The target was a VRR-NUC endonuclease domain-containing protein from unclassified Caudoviricetes, possibly represented by a single domain, and the starting design was a 79-residue minibinder. All structures and changes in binding described here were computed, not measured.

Target sequence: MATTPEGKVKAEVKKVLAQFGEHIDGFWPVPSGLGESHLDYVGCVDTPQGGRFFAIETKAPGKKPTPRQALRIENVKKAGGVVFVIDGTPKTDTVGQLFSWLKVVTSGGNS

Starting design: MSALERYIAALMRIAREVLEREGVSEAKIRRIEREMAELASKQRTQEKVKQAFMLVLIKHHPPYAAQFVYHYLRWRKRQ

In silico complex, binder last:
Amino acid sequence: MATTPEGKVKAEVKKVLAQFGEHIDGFWPVPSGLGESHLDYVGCVDTPQGGRFFAIETKAPGKKPTPRQALRIENVKKAGGVVFVIDGTPKTDTVGQLFSWLKVVTSGGNS
Amino acid sequence: MSALERYIAALMRIAREVLEREGVSEAKIRRIEREMAELASKQRTQEKVKQAFMLVLIKHHPPYAAQFVYHYLRWRKRQ
């Protein structure tokens, strides 16, 4: 049972990712001795235009990335990656934004 | 050679081809290969080996990981 607000958000994200599973290869990194903290999820999606790197940071509703996470998000974007900050708030529907993006890029769209 | 070792070798070939296509110098390719080999050798499953390759490639330049996954998925389908 997911007993935390952020855990519920991660469960929703996992459901979306599973719907595109044939196009995606990614994982939820665990802290290791290799180096820096990663965002919560890193993945690559196979699109007609080639592979694309994306990352996801999940937050409890109403929470924002820490300054350290924000810097990492910017570095990923500068390298050409796509980053989603997903907090499960129904009105902003950031989970839905992830779904819509995956739907577009796997269907031949240029986002 | 064990099945896991053969898997590591296959993924190493995919990664090297990606890095060569991206124009990475031979010296840097060898450094990246050593990092991938070291981390992958600590893993016990094919999934963890693949994740190790991805983590090293992401550390150096996320588009390398994207191209690696693109070719990995096609290689995997042929297995």

The binder sat on the target through helices 3 and 4. On helix 3, Q51, M54 and L55 gathered around target F27, L55 also reached target P29, and I58 lay against target V42 and F53. Binder K50 formed a salt bridge with target D25, while binder E47 placed a like charge near that aspartate.

On helix 4, P62 rested on target F53 and A79, A66 on target G51, R52 and F53, and V69 on target D25 and C44. Binder Y70 covered target D46, G50 and G51, and binder R74 formed a salt bridge with target D46. Each variant was made from and compared with the best design so far, termed the reference.

## Variant 1: A65I

In the A65I variant, predicted recognition of the target was far poorer. A65, on helix 4, had only grazed target C44, and with isoleucine the binder could not be placed reliably. The larger, β-branched side chain may have lacked room. The starting design remained the reference.

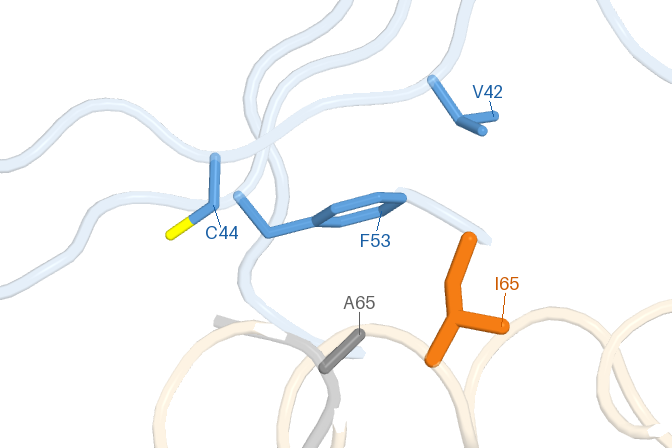
A65I beside target V42, C44 and F53, with the old side chain in gray, the new one in orange and target residues in blue. The close-ups each come from a single predicted structure, whose polar contacts are dashed; the text goes by what most predictions agree on, which may be fewer bonds.

## Variant 2: A66K

Introducing A66K gave much looser predicted binding, and the edit was dropped. Alanine had fitted against target G51, R52 and F53, whereas lysine yielded no dependable model of the complex. A long, charged side chain was probably hard to accommodate where helix 4 ran so close to the target.

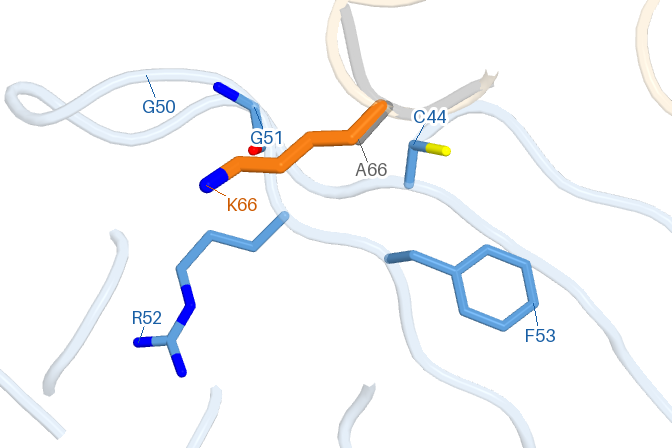
A66K laid onto the earlier design's pose, with target C44, G50, G51, R52 and F53.

## Variant 3: P63E and A66G

After P63E and A66G, predicted binding of the target improved. P63 had brushed target A79, while glutamate made no persistent contact. G66 lightly touched target C44, G51, R52 and F53, replacing alanine's firmer packing. Elsewhere, binder L73 settled onto target D46, and binder L55 left target P29.

Removing a methyl group may have let helix 4 seat better, although this variant did not separate the two edits. Both were carried into the new reference.

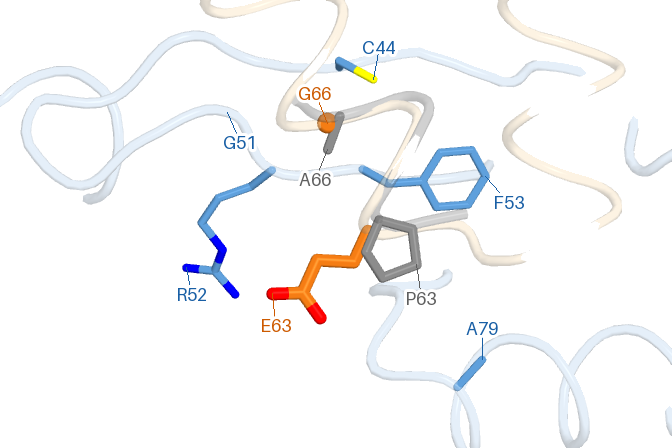
A66G and P63E with target C44, G51, R52, F53 and A79.

## Variant 4: L55F

With L55F, modelled recognition of the target was much poorer. In the reference, this helix 3 leucine lay against target F27 and L34. Phenylalanine kept the latter contact but traded target F27 for G35, suggesting that the rigid ring could not occupy leucine's place despite being hydrophobic too. Leucine was retained.

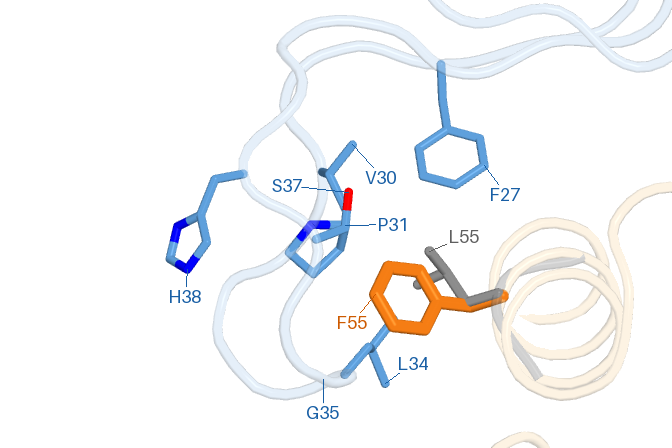
L55F among target residues including F27, L34 and G35.

## Variant 5: Q51W and L55T

When Q51W and L55T were introduced, computed binding was far looser. Both original residues had contacted target F27, with L55 also meeting target L34, but the variant had no well-defined placement. The bulk of tryptophan, the reduced hydrophobic reach of threonine, or both could have been responsible. Neither edit was kept.

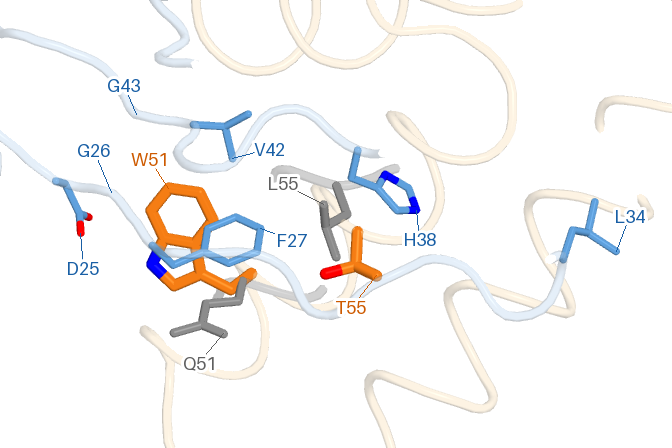
Q51W and L55T with target residues including D25, F27, L34 and V42.

## Variant 6: Q67Y

Binding after Q67Y was predicted to deteriorate sharply. Q67, on helix 4, had hydrogen-bonded to the backbone of target G51, while tyrosine found no lasting partner. Binder L55 regained target P29, but this did not compensate. A large ring may have been a poor substitute for a flexible amide beside the target backbone. The reference was unchanged.

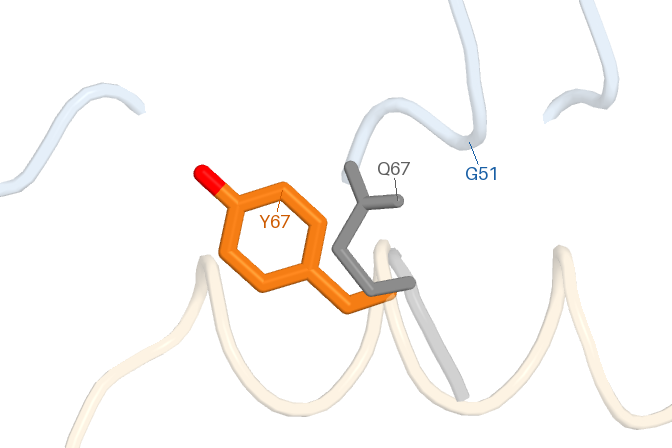
Q67Y and target G51.

## Variant 7: Q67H and Y72R

In the variant carrying Q67H and Y72R, predicted recognition was poorer. Histidine reduced the hydrogen bond with target G51 to a glancing contact. On the same helix, R72 formed a salt bridge with target D25, which Y72 had only skimmed, but binder R76 lost its own bridge to that residue. Binder M54 gained contact with the aspartate, and binder E47 was no longer near it.

One salt bridge thus replaced another, perhaps for little net benefit. The effects of the edits could not be separated, and both were dropped.

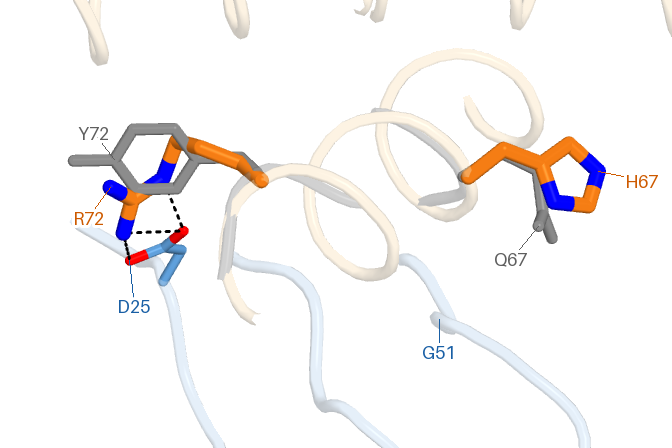
Q67H and Y72R with target D25 and G51.

## Variant 8: Q51R

Introducing Q51R left predicted binding about steady. Arginine lay against target F27 as glutamine had, plausibly because both offer an unbranched stretch of methylene groups to the ring and end in a polar group that can stay solvated. The reference kept glutamine.

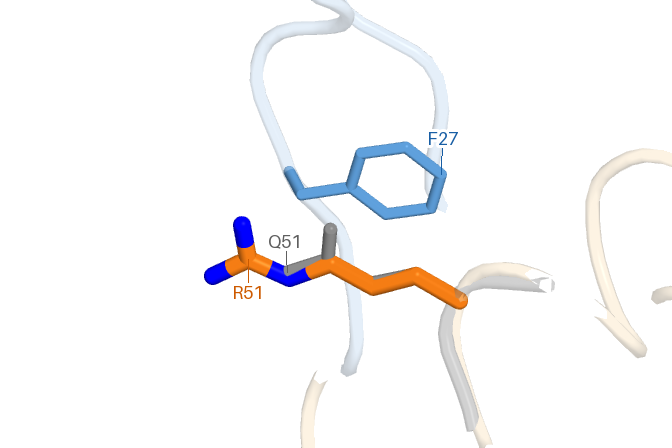
Q51R beside target F27.

## Variant 9: K50Q

After K50Q, modelled binding deteriorated greatly. Lysine had supplied both packing and a salt bridge at target D25, whereas glutamine offered only a hydrogen bond. The bridge from binder R76 to target D25 and the bond from binder Q67 to target G51 also disappeared. Although binder E47 no longer sat near the aspartate, the result suggested that positive charge mattered here. Lysine was retained.

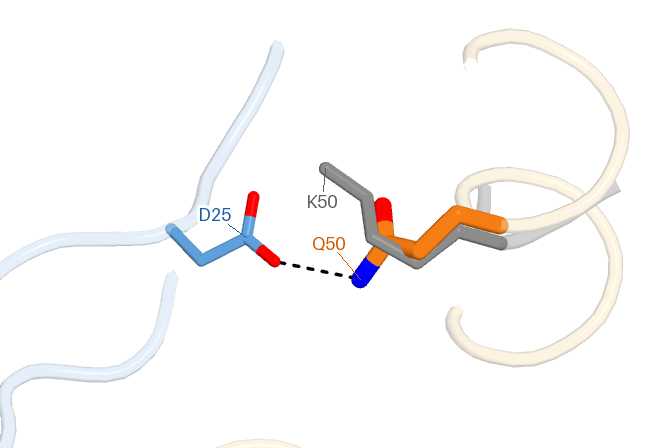
K50Q beside target D25.

## Variant 10: L73R

In the L73R variant, recognition of the target was predicted to be better. This helix 4 leucine had contacted only target D46. Arginine kept that contact, formed salt bridges with target D25 and D46, lay against target H23 and hydrogen-bonded to the backbone of target E22. Binder L55 recovered target P29, while binder Q67 lost its hydrogen bond.

Arginine's reach and positive, hydrogen-donating tip appeared well matched to this acidic patch. The variant became the reference.

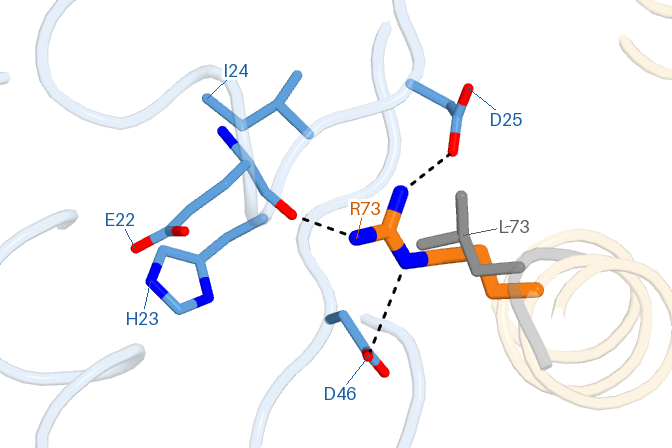
L73R with target E22, H23, I24, D25 and D46.

## Variant 11: Q51V

Once Q51V was introduced, predicted binding became far looser. Glutamine had rested on target F27, and with valine no reliable binding arrangement emerged. A short, branched side chain may have been unable to meet the ring in the same way, and it also lacked a polar tip. The edit was discarded.

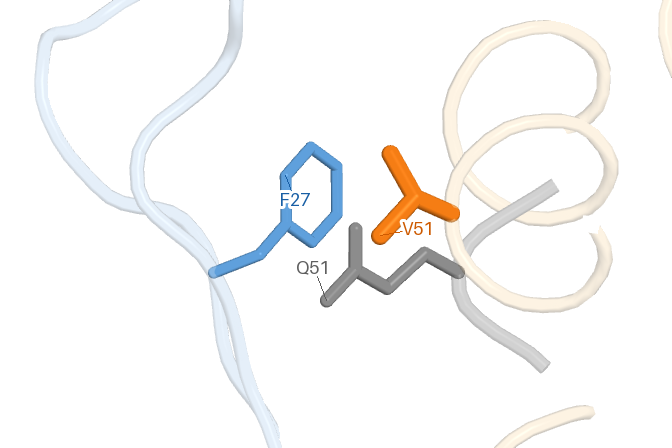
Q51V and target F27.

## Variant 12: V69L

Computed binding after V69L deteriorated. Leucine met target D25 and C44 just as valine had. Binder Q67 regained its bond to target G51 and binder Y70 reached target D46, but binder R73 lost its salt bridge to target D25. The longer side chain may have disturbed that neighboring charge pair, and valine was kept.

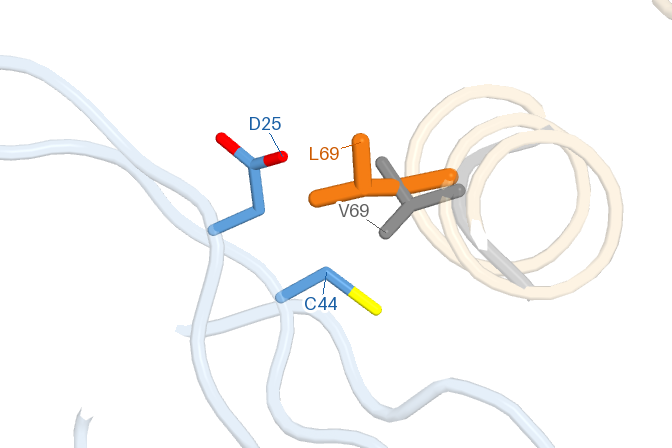
V69L with target D25 and C44.

## Variant 13: Q67K and Y70W

With Q67K and Y70W, predicted recognition was essentially intact. Lysine grazed target G51, as glutamine did in the reference. Tryptophan preserved tyrosine's coverage of target G50 and G51 and added a hydrogen bond to target D46, without a net gain for the pair. Either flat ring seemed able to lie over these loop glycines. Neither edit was carried forward.

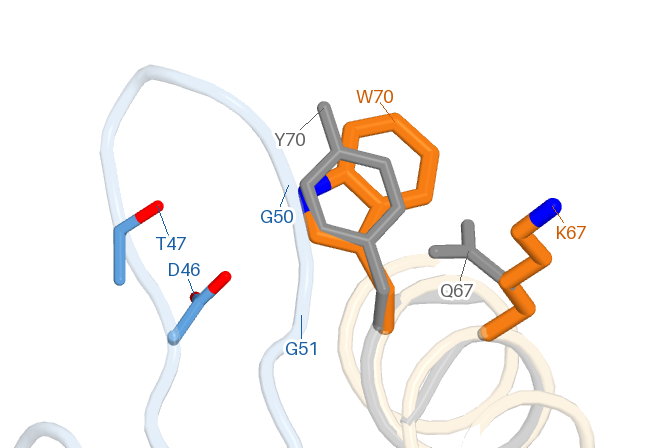
Y70W and Q67K with target D46, T47, G50 and G51.

## Variant 14: L39Y

On introducing L39Y, modelled binding held roughly steady. Tyrosine, on helix 2, lay against target L34 as leucine had. Binder Q67 regained its hydrogen bond to target G51, while binder R73 lost its packing against target D46. The larger ring apparently added little, and the reference stood.

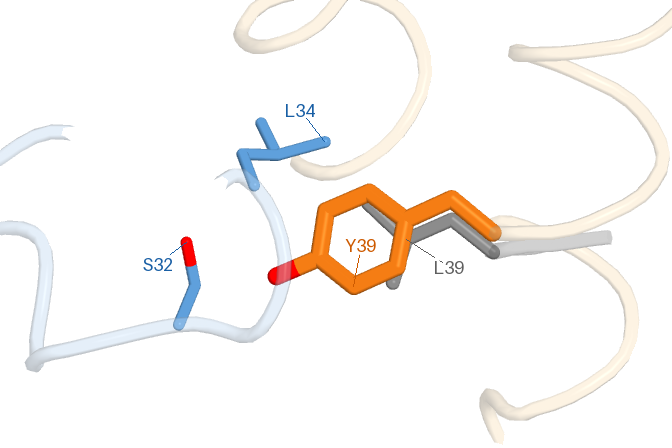
L39Y with target S32 and L34.

## Variant 15: Q51L and Y70Q

After Q51L and Y70Q, predicted binding deteriorated severely. Q51 had contacted target F27 and Y70 had covered target G50 and G51, but the variant's position on the target was uncertain. Losing a polar side chain on helix 3 or a flat ring on helix 4 could each have contributed. Both edits were rejected.

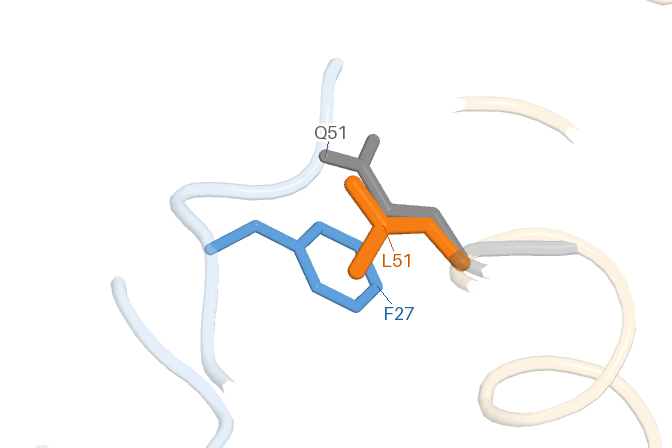
Q51L laid onto the earlier design's pose, with target F27.

## Variant 16: L39E

In the L39E variant, computed recognition was about the same. Leucine's contact with target L34 disappeared, and glutamate found no consistent replacement. Together with L39Y, this suggested that the helix 2 contact contributed little. Leucine stayed in the reference.

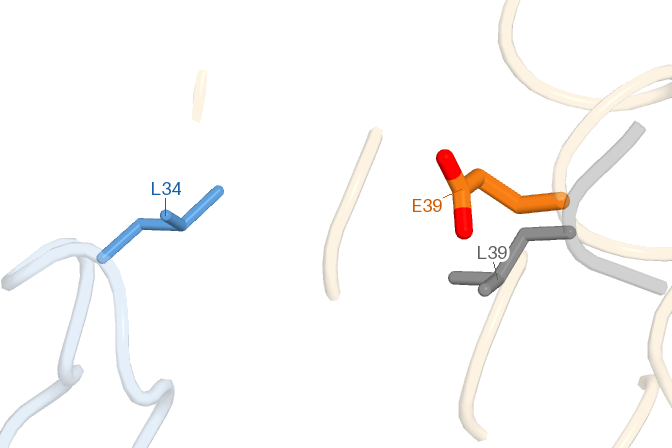
L39E and target L34.

## Variant 17: E63P

Introducing E63P gave tighter predicted binding. Glutamate had only brushed target A79 and G80, whereas the restored proline rested against target A79, and binder Q67 again bonded to the backbone of target G51. Proline probably suited both the start of helix 4 and this small nonpolar contact.

The reversion also implied that A66G had driven the gain in variant 3, though R73 had been added since. This variant became the reference.

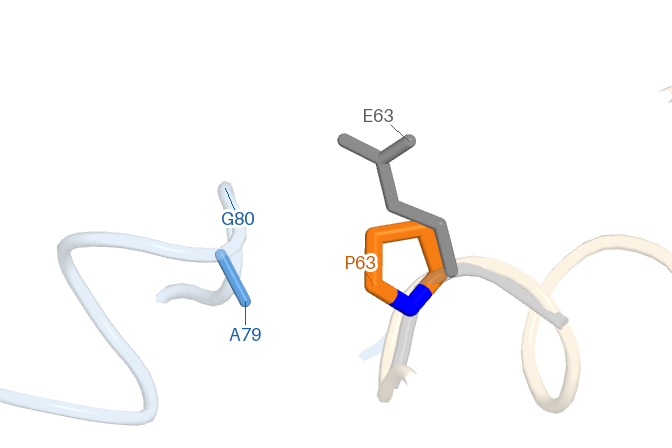
E63P with target A79 and G80.

## Variant 18: G66M

Binding after G66M was predicted to deteriorate greatly. Glycine had made light contact with target C44, G51, R52 and F53, and methionine left the complex without a reliable model. Since both a charged and a nonpolar long side chain fared badly here, size was the likeliest constraint. Glycine was retained.

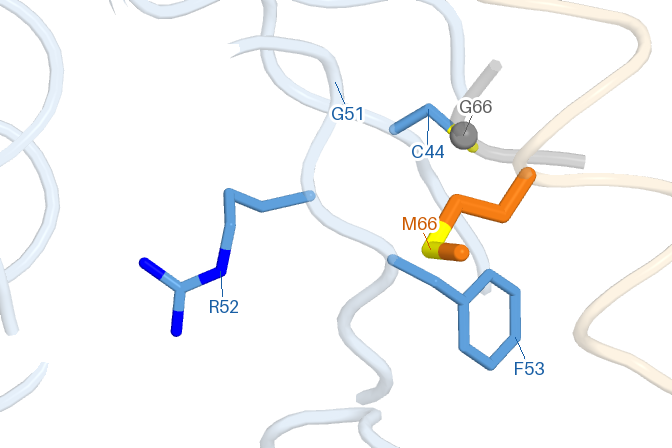
G66M with target C44, G51, R52 and F53.

## Variant 19: Y70I

In the Y70I variant, modelled recognition was far poorer. Isoleucine still covered target G50 and G51 and also reached target D46, while binder L39 gained contact with target L34. However, binder R73 lost its packing against target H23, and binder R74 its salt bridge with target D46. Replacing a flat ring with a branched side chain may have unsettled these arginines. The edit was not kept.

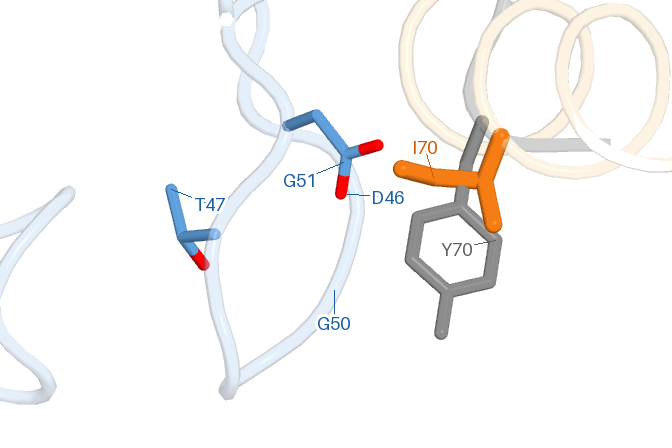
Y70I with target D46, T47, G50 and G51.

## The final design

Variant 17 was the best design overall, with far better predicted binding than the start and a confidently modelled interface. Because position 63 had returned to proline, its only net edits were A66G and L73R.

Final sequence: MSALERYIAALMRIAREVLEREGVSEAKIRRIEREMAELASKQRTQEKVKQAFMLVLIKHHPPYAGQFVYHYRRWRKRQ

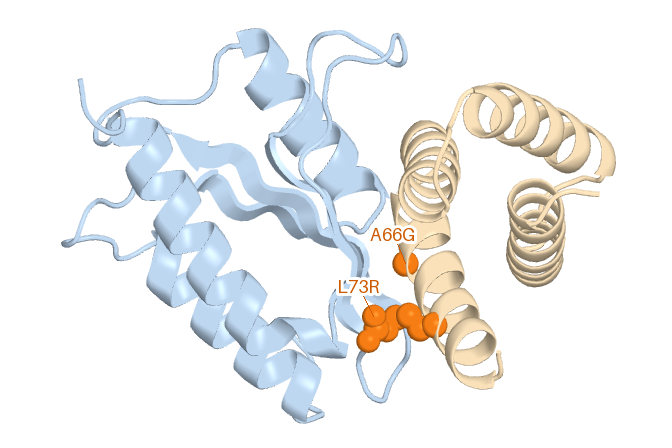
The whole final complex, with the target in pale blue, the binder in pale orange and side chains that differ from the start as orange spheres.

## What the target wants from a binder

The predictions favored positive side chains facing target D25 and D46: lysine at binder position 50 and arginine at 73, which bridged both aspartates. Binder R74 added a salt bridge to target D46, and binder M54, I58 and P62 covered nonpolar surface around target F27, V42 and F53, although none of these was varied.

Along helix 4, the models favored proline at 63, small residues at 65 and 66 (alanine and glycine, respectively), valine over leucine at 69, and an aromatic ring at 70 over the target's loop glycines. Position 67 appeared to suit a flexible polar residue. Against target F27, they favored a long polar side chain at binder position 51, either glutamine or arginine, and leucine at 55. Binder position 39 was tolerant.

The changes to avoid, according to the predictions, were added bulk at binder positions 65 or 66, large rings at 55 or 67, branched hydrophobic residues at 51 or 70, and loss of the positive charge at 50.